Scientist: A tryptophan on a target helix sits among the largely nonpolar residues of this site. The target is a DOD-type homing endonuclease domain-containing protein from Thermoprotei, and its partner is a 78-residue minibinder.

The target sequence is: MGEGLKSTPAVLMWLLTGSAYLLGWIIGDGGLYKLNYSGDRTEYRVVVTQKDLSIAMRCLVPLFESLCSLLNVASKVRILTGSTRVEVRVSSKRLYEHFTSLLARLPEFTEREKRLFIAGFYMAEGEKSGRRVRMWNKNKQLLELLGSWLKEFGIEKFSVYLDDKRHGVYVLEISNKYRHQFFNIIYGVENFKADD

The starting binder is: MEGATKEEIQKILDEIQKEKDPKKKFKLLLKAKLMIKYSKKITDKERAAFKFGFHMNLAHAKAQSPFIYENAHLLDGL

A model of the two together, with the target as the first chain:
């Protein structure tokens, strides 16, 4: 009886923090879809897109496979190739509900969940050079929420502003003064080096 | 590696996050892979959770380091 409860903290910790990380990536470069077909069939998709096939195959696929294993989801992780991006997809109601439930409690994230969500979101939407800290998205309110979390972590100077009026794309930009602190928050490294 | 406990595996995953030298981080990733893969001191559910944590840390490490990006194929198999 007590044996299961004693082992639960590590399992729960990685489930929640790894899921927050994937959720950030999903929200940045993917989606959660409920697709209704004729004949009362419903498909639930969890998707991340990615330009880099190596990242898709060596990072995203194993992340989804290990999560599916942890949640006893039998669905296959698929890679579907497009002209400019690859899509990593899992069709599973259980996995869809896992992420939609997590998304619904975004305001209640722990500090570790917040950190890892931003880390995953940065993988998807972050400026690749790391010389400046910028993240892009059409959802201004999401970027403002991320800014408020970063303020909780001591990053006091940042702005959210309209970067591309044509497509309605906003950017969250962290003052360069806080660049190293930002990467320490999301990657846990005191002196992040931006050598892309 | 068969004797690695969940506490030792958790500790090495935390060390990977803190390590700034890419070659040392790579060695820690390799050690973590082997500990998670072969430990007889953890349950199947714990192993799945540690695999999930490992792959998150590997994704971070590839993003941070050209050295790890170029050599990540040597960490396959978990």
């Amino acid at each position: 009886m007590g044996e299961g409860l004693k082992s639960t903290p590590a399992v729960l910790m990685w489930l929640l923090t790894g899921s927050a990380y994937l959720l950030g990536w999903i929200i940045g470069d993917g989606g959660l879809y409920k697709l209704n077909y004729s004949g009362d069939r419903t498909e639930y998709r969890v998707v991340v897109t990615q330009k880099d096939l190596s990242i898709a195959m060596r990072c995203l696929v194993p992340l989804f496979e290990s999560l599916c294993s942890l949640l006893n989801v039998a669905s296959k992780v698929r890679i579907l190739t497009g002209s400019t991006r690859v899509e990593v997809r899992v069709s599973s109601k259980r996995l869809y509900e896992h992420f939609t439930s997590l998304l619904a409690r975004l305001p209640e994230f722990t500090e570790r969940e917040k950190r890892l969500f931003i880390a995953g979101f940065y993988m998807a939407e972050g400026e690749k050079s790391g010389r400046r800290v910028r993240m892009w998205n059409k959802n201004k309110q999401l970027l403002e929420l991320l800014g408020s979390w970063l303020k909780e972590f001591g990053i006091e100077k940042f702005s959210v502003y309209l970067d591309d009026k044509r497509h309605g794309v906003y950017v969250l930009e962290i003052s360069n003064k806080y660049r190293h602190q930002f990467f320490n928050i999301i990657y846990g490294v005191e002196n992040f080096k931006a050598d892309d | 590696m068969e004797g690695a406990t969940k506490e030792e595996i958790q500790k090495i995953l935390d060390e990977i996050q803190k390590e700034k030298d890419p070659k040392k981080k790579f060695k820690l990733l390799l050690k973590a892979k082997l500990m998670i893969k072969y430990s007889k001191k953890i349950t199947d559910k714990e192993r799945a959770a540690f695999k999930f944590g490992f792959h998150m840390n590997l994704a971070h490490a590839k993003a941070q380091s050209p050295f790890i990006y170029e050599n990540a194929h040597l960490l396959d198999g978990l």

How do they meet?

Colleague: Every structure and effect on binding here comes from computation, not experiment. The binder's third helix runs along the site, from target Val11 and Leu70 to Met123 and Tyr187. The tryptophan, Trp14, meets binder Gln10 and Leu13 from the first helix, and Phe50 and Met56 from the third.

Scientist: What happens with K6S, A49K and M56A?

Colleague: Predicted binding is much weaker than for the start, with no reliable placement of the binder. Its Ala49 originally sits against target Val11 and Leu70, and Met56 against Trp14, Tyr21 and Leu116, while Lys6 only grazes Ser7. Adding charge at one nonpolar patch and removing bulk at another could both hurt, but their effects can't be separated.

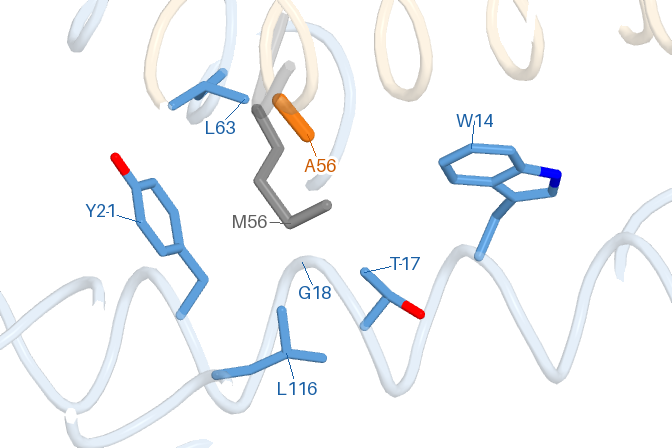
M56A near target Trp14, Tyr21 and Leu116, with the old side chain gray, the new one orange and target residues blue. In every panel, a dashed line is a polar contact in that particular model; the text counts only contacts that most of the models share.

Scientist: And K20M, E46R and F52D?

Colleague: This candidate scores far below the start, and its pose is uncertain. Binder Phe52 normally lies against target Leu15, Gly18, Ser19, Leu63 and Leu67, where aspartate would probably lose water without gaining a charge partner. The mutations at Glu46, beside target Val11, and at the peripheral Lys20 may contribute.

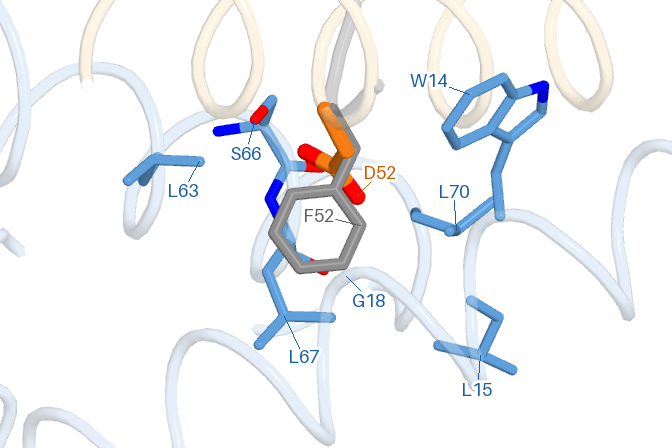
F52D laid onto the starting pose, near target Leu15, Leu63 and Leu67.

Scientist: How about F52E, H60V and K62Y?

Colleague: Predicted affinity is much lower, and no dependable complex emerges. Another acid faces the leucine patch. The binder also gives up His60, against target Tyr21 and Tyr187, and Lys62, hydrogen-bonded to Ser54, so the cause may be shared.

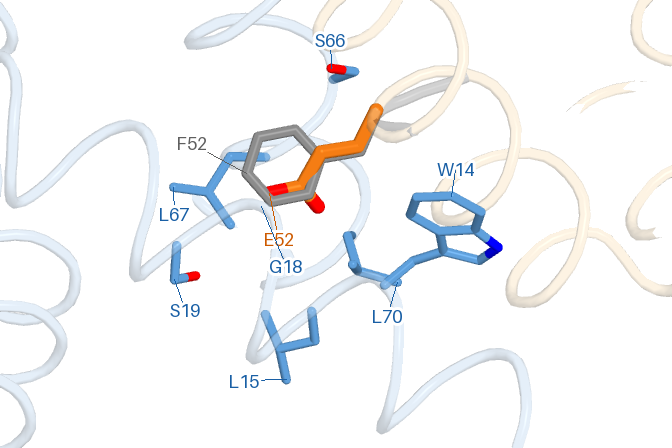
F52E placed on the starting pose, beside target Leu15, Gly18 and Leu67.

Scientist: What do Q10E, F52K and G53R do?

Colleague: They underperform heavily in silico, leaving the binding geometry unresolved. Lysine presumably suits the leucines no better than an acid does. Arginine could also crowd target Trp14, which binder Gly53 just brushes, and replacing Gln10 may disturb its hydrogen bond to that ring.

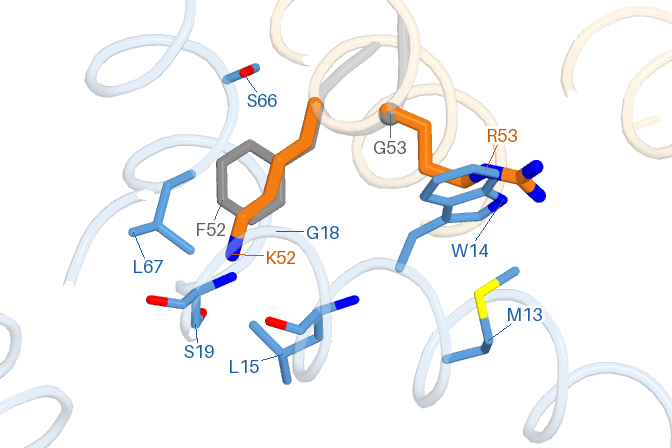
F52K and G53R overlaid on the starting pose, near target Trp14, Leu15 and Gly18.

Scientist: What about N57D alone?

Colleague: Predicted binding is about unchanged, so the start remains the current lead. Binder Asn57 skims target Trp14 and the aspartate skims Tyr187, so neither appears to contribute much.

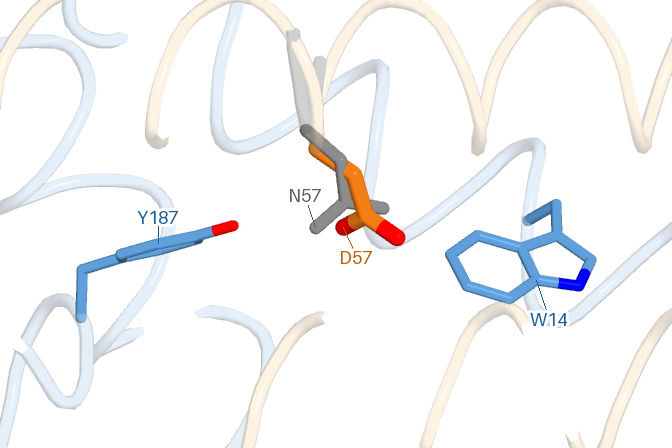
N57D with target Trp14 and Tyr187.

Scientist: And K20A, in the loop after the first helix?

Colleague: It scores above the start and becomes the current lead. Binder Lys20 has only marginal contact with target Asn191, and alanine has no lasting partner. Elsewhere, binder Phe52 gains contact with Trp14, while His60 loses it with Tyr21. These contacts don't clearly explain the gain.

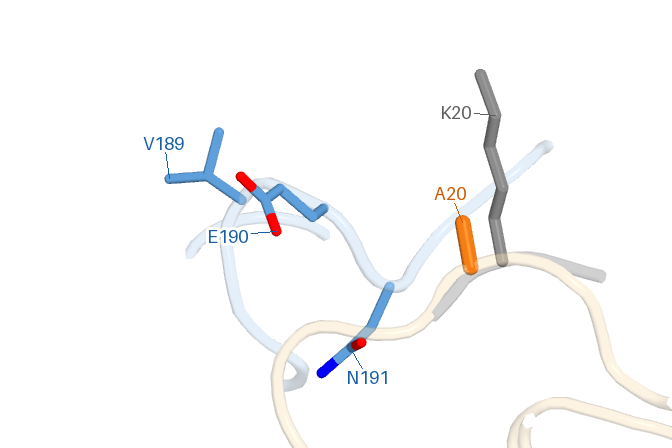
K20A near target Val189, Glu190 and Asn191.

Scientist: With Ala20 kept, how do E46A, A49L and F52D fare?

Colleague: The candidate is predicted to bind far worse than the current lead, and has no trustworthy pose. Aspartate again replaces the ring among the target's leucines. Leucine might also be too large where binder Ala49 meets Val11 and Leu70, whereas Glu46 has little contact to lose.

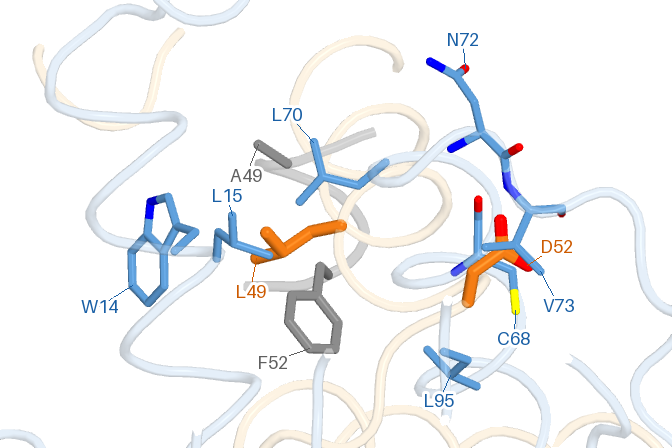
F52D and A49L laid onto the earlier pose, near target Trp14, Leu15 and Leu70.

Scientist: What comes of K25Q, A59E and D76T?

Colleague: Predicted affinity is far lower. Binder Ala59 contacts target Tyr21 and Cys59, but glutamate keeps only Cys59, and Thr76 loses the salt bridge that Asp76 makes with target Arg58. Gln25, in the second helix, hardly reaches the target. A poorly accommodated charge and a lost ion pair are both plausible causes.

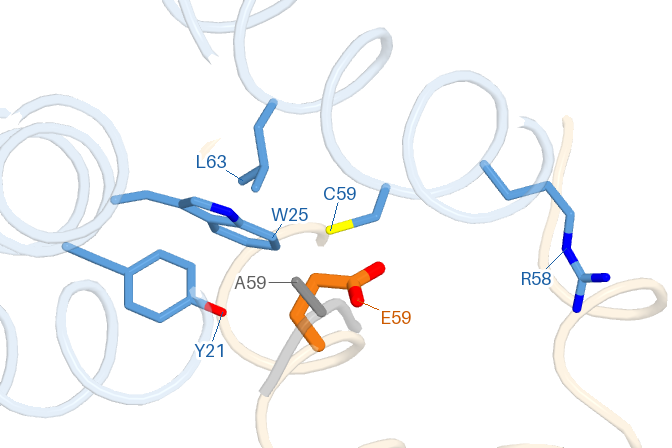
A59E among target Tyr21, Trp25, Arg58 and Cys59.

Scientist: How does F50H compare?

Colleague: It scores below the current lead. Binder Phe50 rests on target Ala10 and Trp14, whereas histidine only grazes them. The smaller, more polar ring probably covers that surface less well.

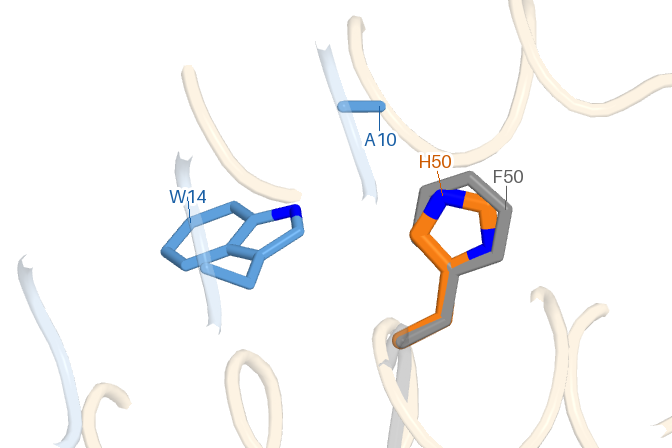
F50H beside target Ala10 and Trp14.

Scientist: And L58P?

Colleague: Predicted binding is much weaker. Binder Leu58 has only a glancing contact with target Arg58, but proline lacks the backbone hydrogen a helix needs and probably distorts the third helix. The pose shifts: Pro58 meets target Tyr187, while binder Lys45, Ala48 and Ala49 lose contact with Val11, Ser69 and Leu70, respectively.

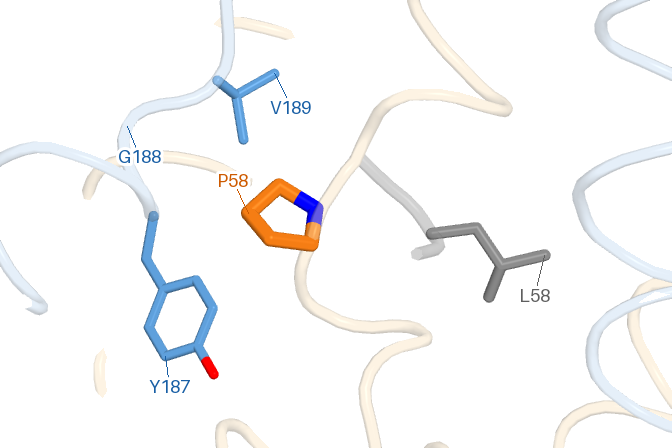
L58P near target Tyr187, Gly188 and Val189, with the old binder laid onto the new pose.

Scientist: What does F52E do by itself?

Colleague: It scores far below the current lead, with no convincing bound arrangement. Here the mutation is isolated, so exchanging this ring for an acid is enough to undo the modelled interface. The likely reason is lost nonpolar contact combined with a charge facing target Leu15, Leu63 and Leu67.

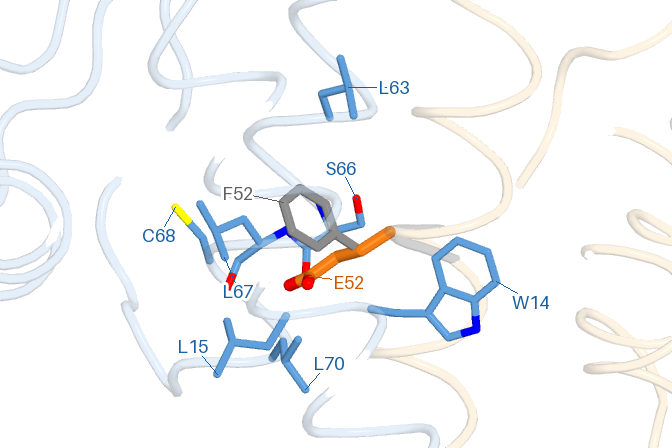
F52E superimposed on the earlier pose, among target Leu15, Leu63 and Leu67.

Scientist: What about F50L?

Colleague: It is predicted to bind much worse. Leucine loses target Ala10 and scarcely reaches Trp14, and binder His60 loses a hydrogen bond to the backbone of target Ile186. Taken with histidine, this suggests that position 50 benefits from a side chain both broad and nonpolar.

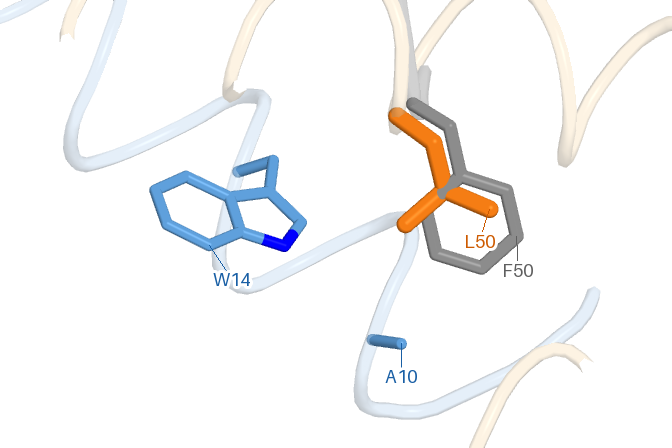
F50L next to target Ala10 and Trp14.

Scientist: How do F52L, M56I and N57I perform?

Colleague: Together they outperform the current lead in silico, and all three carry forward. Binder Leu52 keeps target Gly18, Leu63, Ser66 and Leu67, though it reaches less widely than phenylalanine. Ile56 retains Tyr21 from methionine's broader contacts, and Ile57 settles against Trp14, which asparagine only skims. Binder His60 also gains a hydrogen bond to Tyr21. The nonpolar trio may fit better overall, but no single mutation can take the credit.

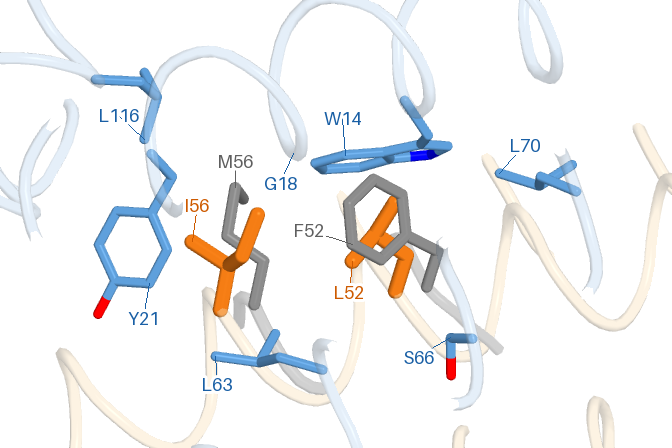
F52L and M56I with target Trp14, Gly18, Tyr21 and Leu63.

Scientist: From there, what about Q10Y, A63F and A72Q?

Colleague: Predicted affinity is lower. Binder Tyr10 lies against target Ala10 and Trp14 but lacks glutamine's hydrogen bond, and binder Phe50 loses both of those partners. Position 63 trades target Tyr187 for Met123 and Lys128, and Gln72 newly reaches Arg58. Tyrosine may be displacing Phe50 at a cost the added contacts don't repay, though it isn't tested alone.

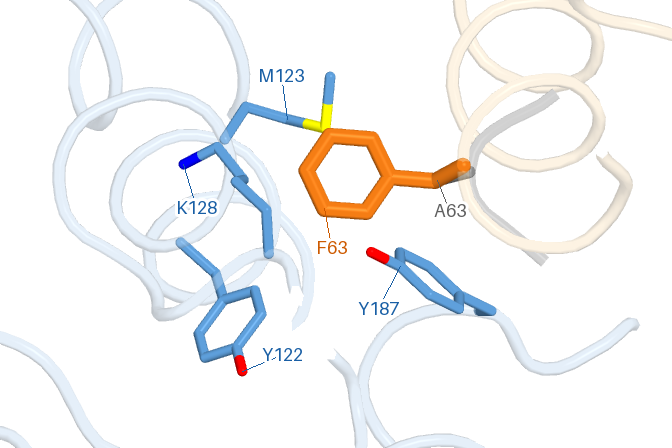
A63F among target Tyr122, Met123, Lys128 and Tyr187.

Scientist: And E19H?

Colleague: It scores about level with the current lead and isn't kept. Binder Glu19, in a loop, only brushes target Asn191, and histidine finds no stable partner. Binder Lys45 gains contacts with Ser69 and Leu70 without evident benefit.

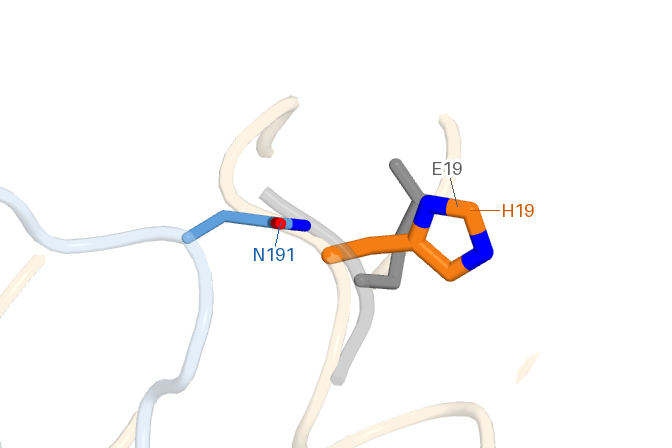
E19H near target Asn191.

Scientist: What does K62M do?

Colleague: Predicted binding is stronger, and the mutation is kept. Binder Lys62, in the third helix, makes slight contact with target Arg58, another positive residue. Methionine instead lies along Ser54 and Ile55, while binder Leu58 and Ala59 gain contact with Cys59. It probably both relieves repulsion and adds nonpolar contact.

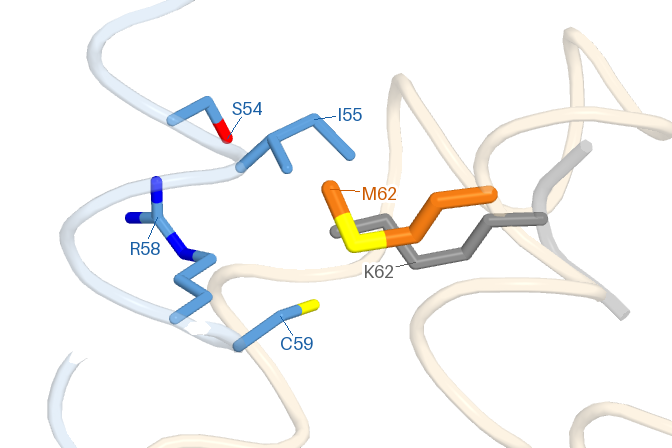
K62M beside target Ser54, Ile55, Arg58 and Cys59.

Scientist: Which candidate ranks highest overall?

Colleague: The one carrying K20A, F52L, M56I, N57I and K62M. It is predicted to bind far better than the start, with a confidently modelled interface.

Its sequence is: MEGATKEEIQKILDEIQKEADPKKKFKLLLKAKLMIKYSKKITDKERAAFKLGFHIILAHAMAQSPFIYENAHLLDGL

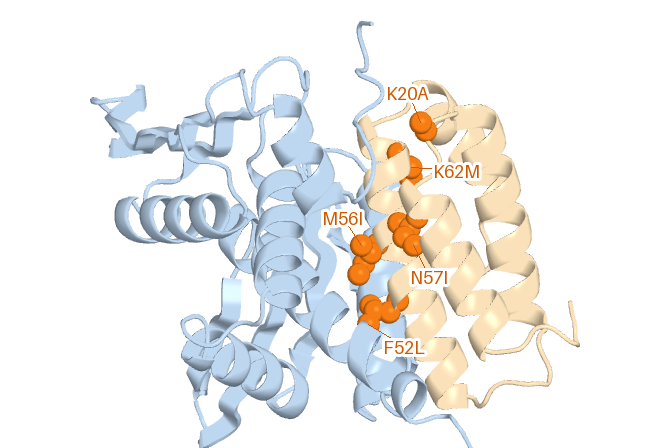
The final complex, with the target pale blue, the binder pale orange and side chains that differ from the start as orange spheres.

Scientist: So what does this target want from a binder?

Colleague: The predictions favor an unbroken helix with a mostly nonpolar face. On the binder, that means phenylalanine at 50 against target Ala10 and Trp14, leucine or phenylalanine at 52 against Leu63 and Leu67, isoleucine or methionine at 56 against Tyr21, and methionine at 62 beside Ile55. Alanine at 49 and 59 and isoleucine at 57 look suitable, though that evidence comes from combined mutations.

Polar contacts surround this face in the model: binder Gln10, His60 and Tyr69 hydrogen-bond to target Trp14, Tyr21 and Asp52, respectively, and Asp76 pairs with Arg58. The predictions argue against charge at 52, most directly glutamate, against proline at 58, and against shrinking or displacing Phe50.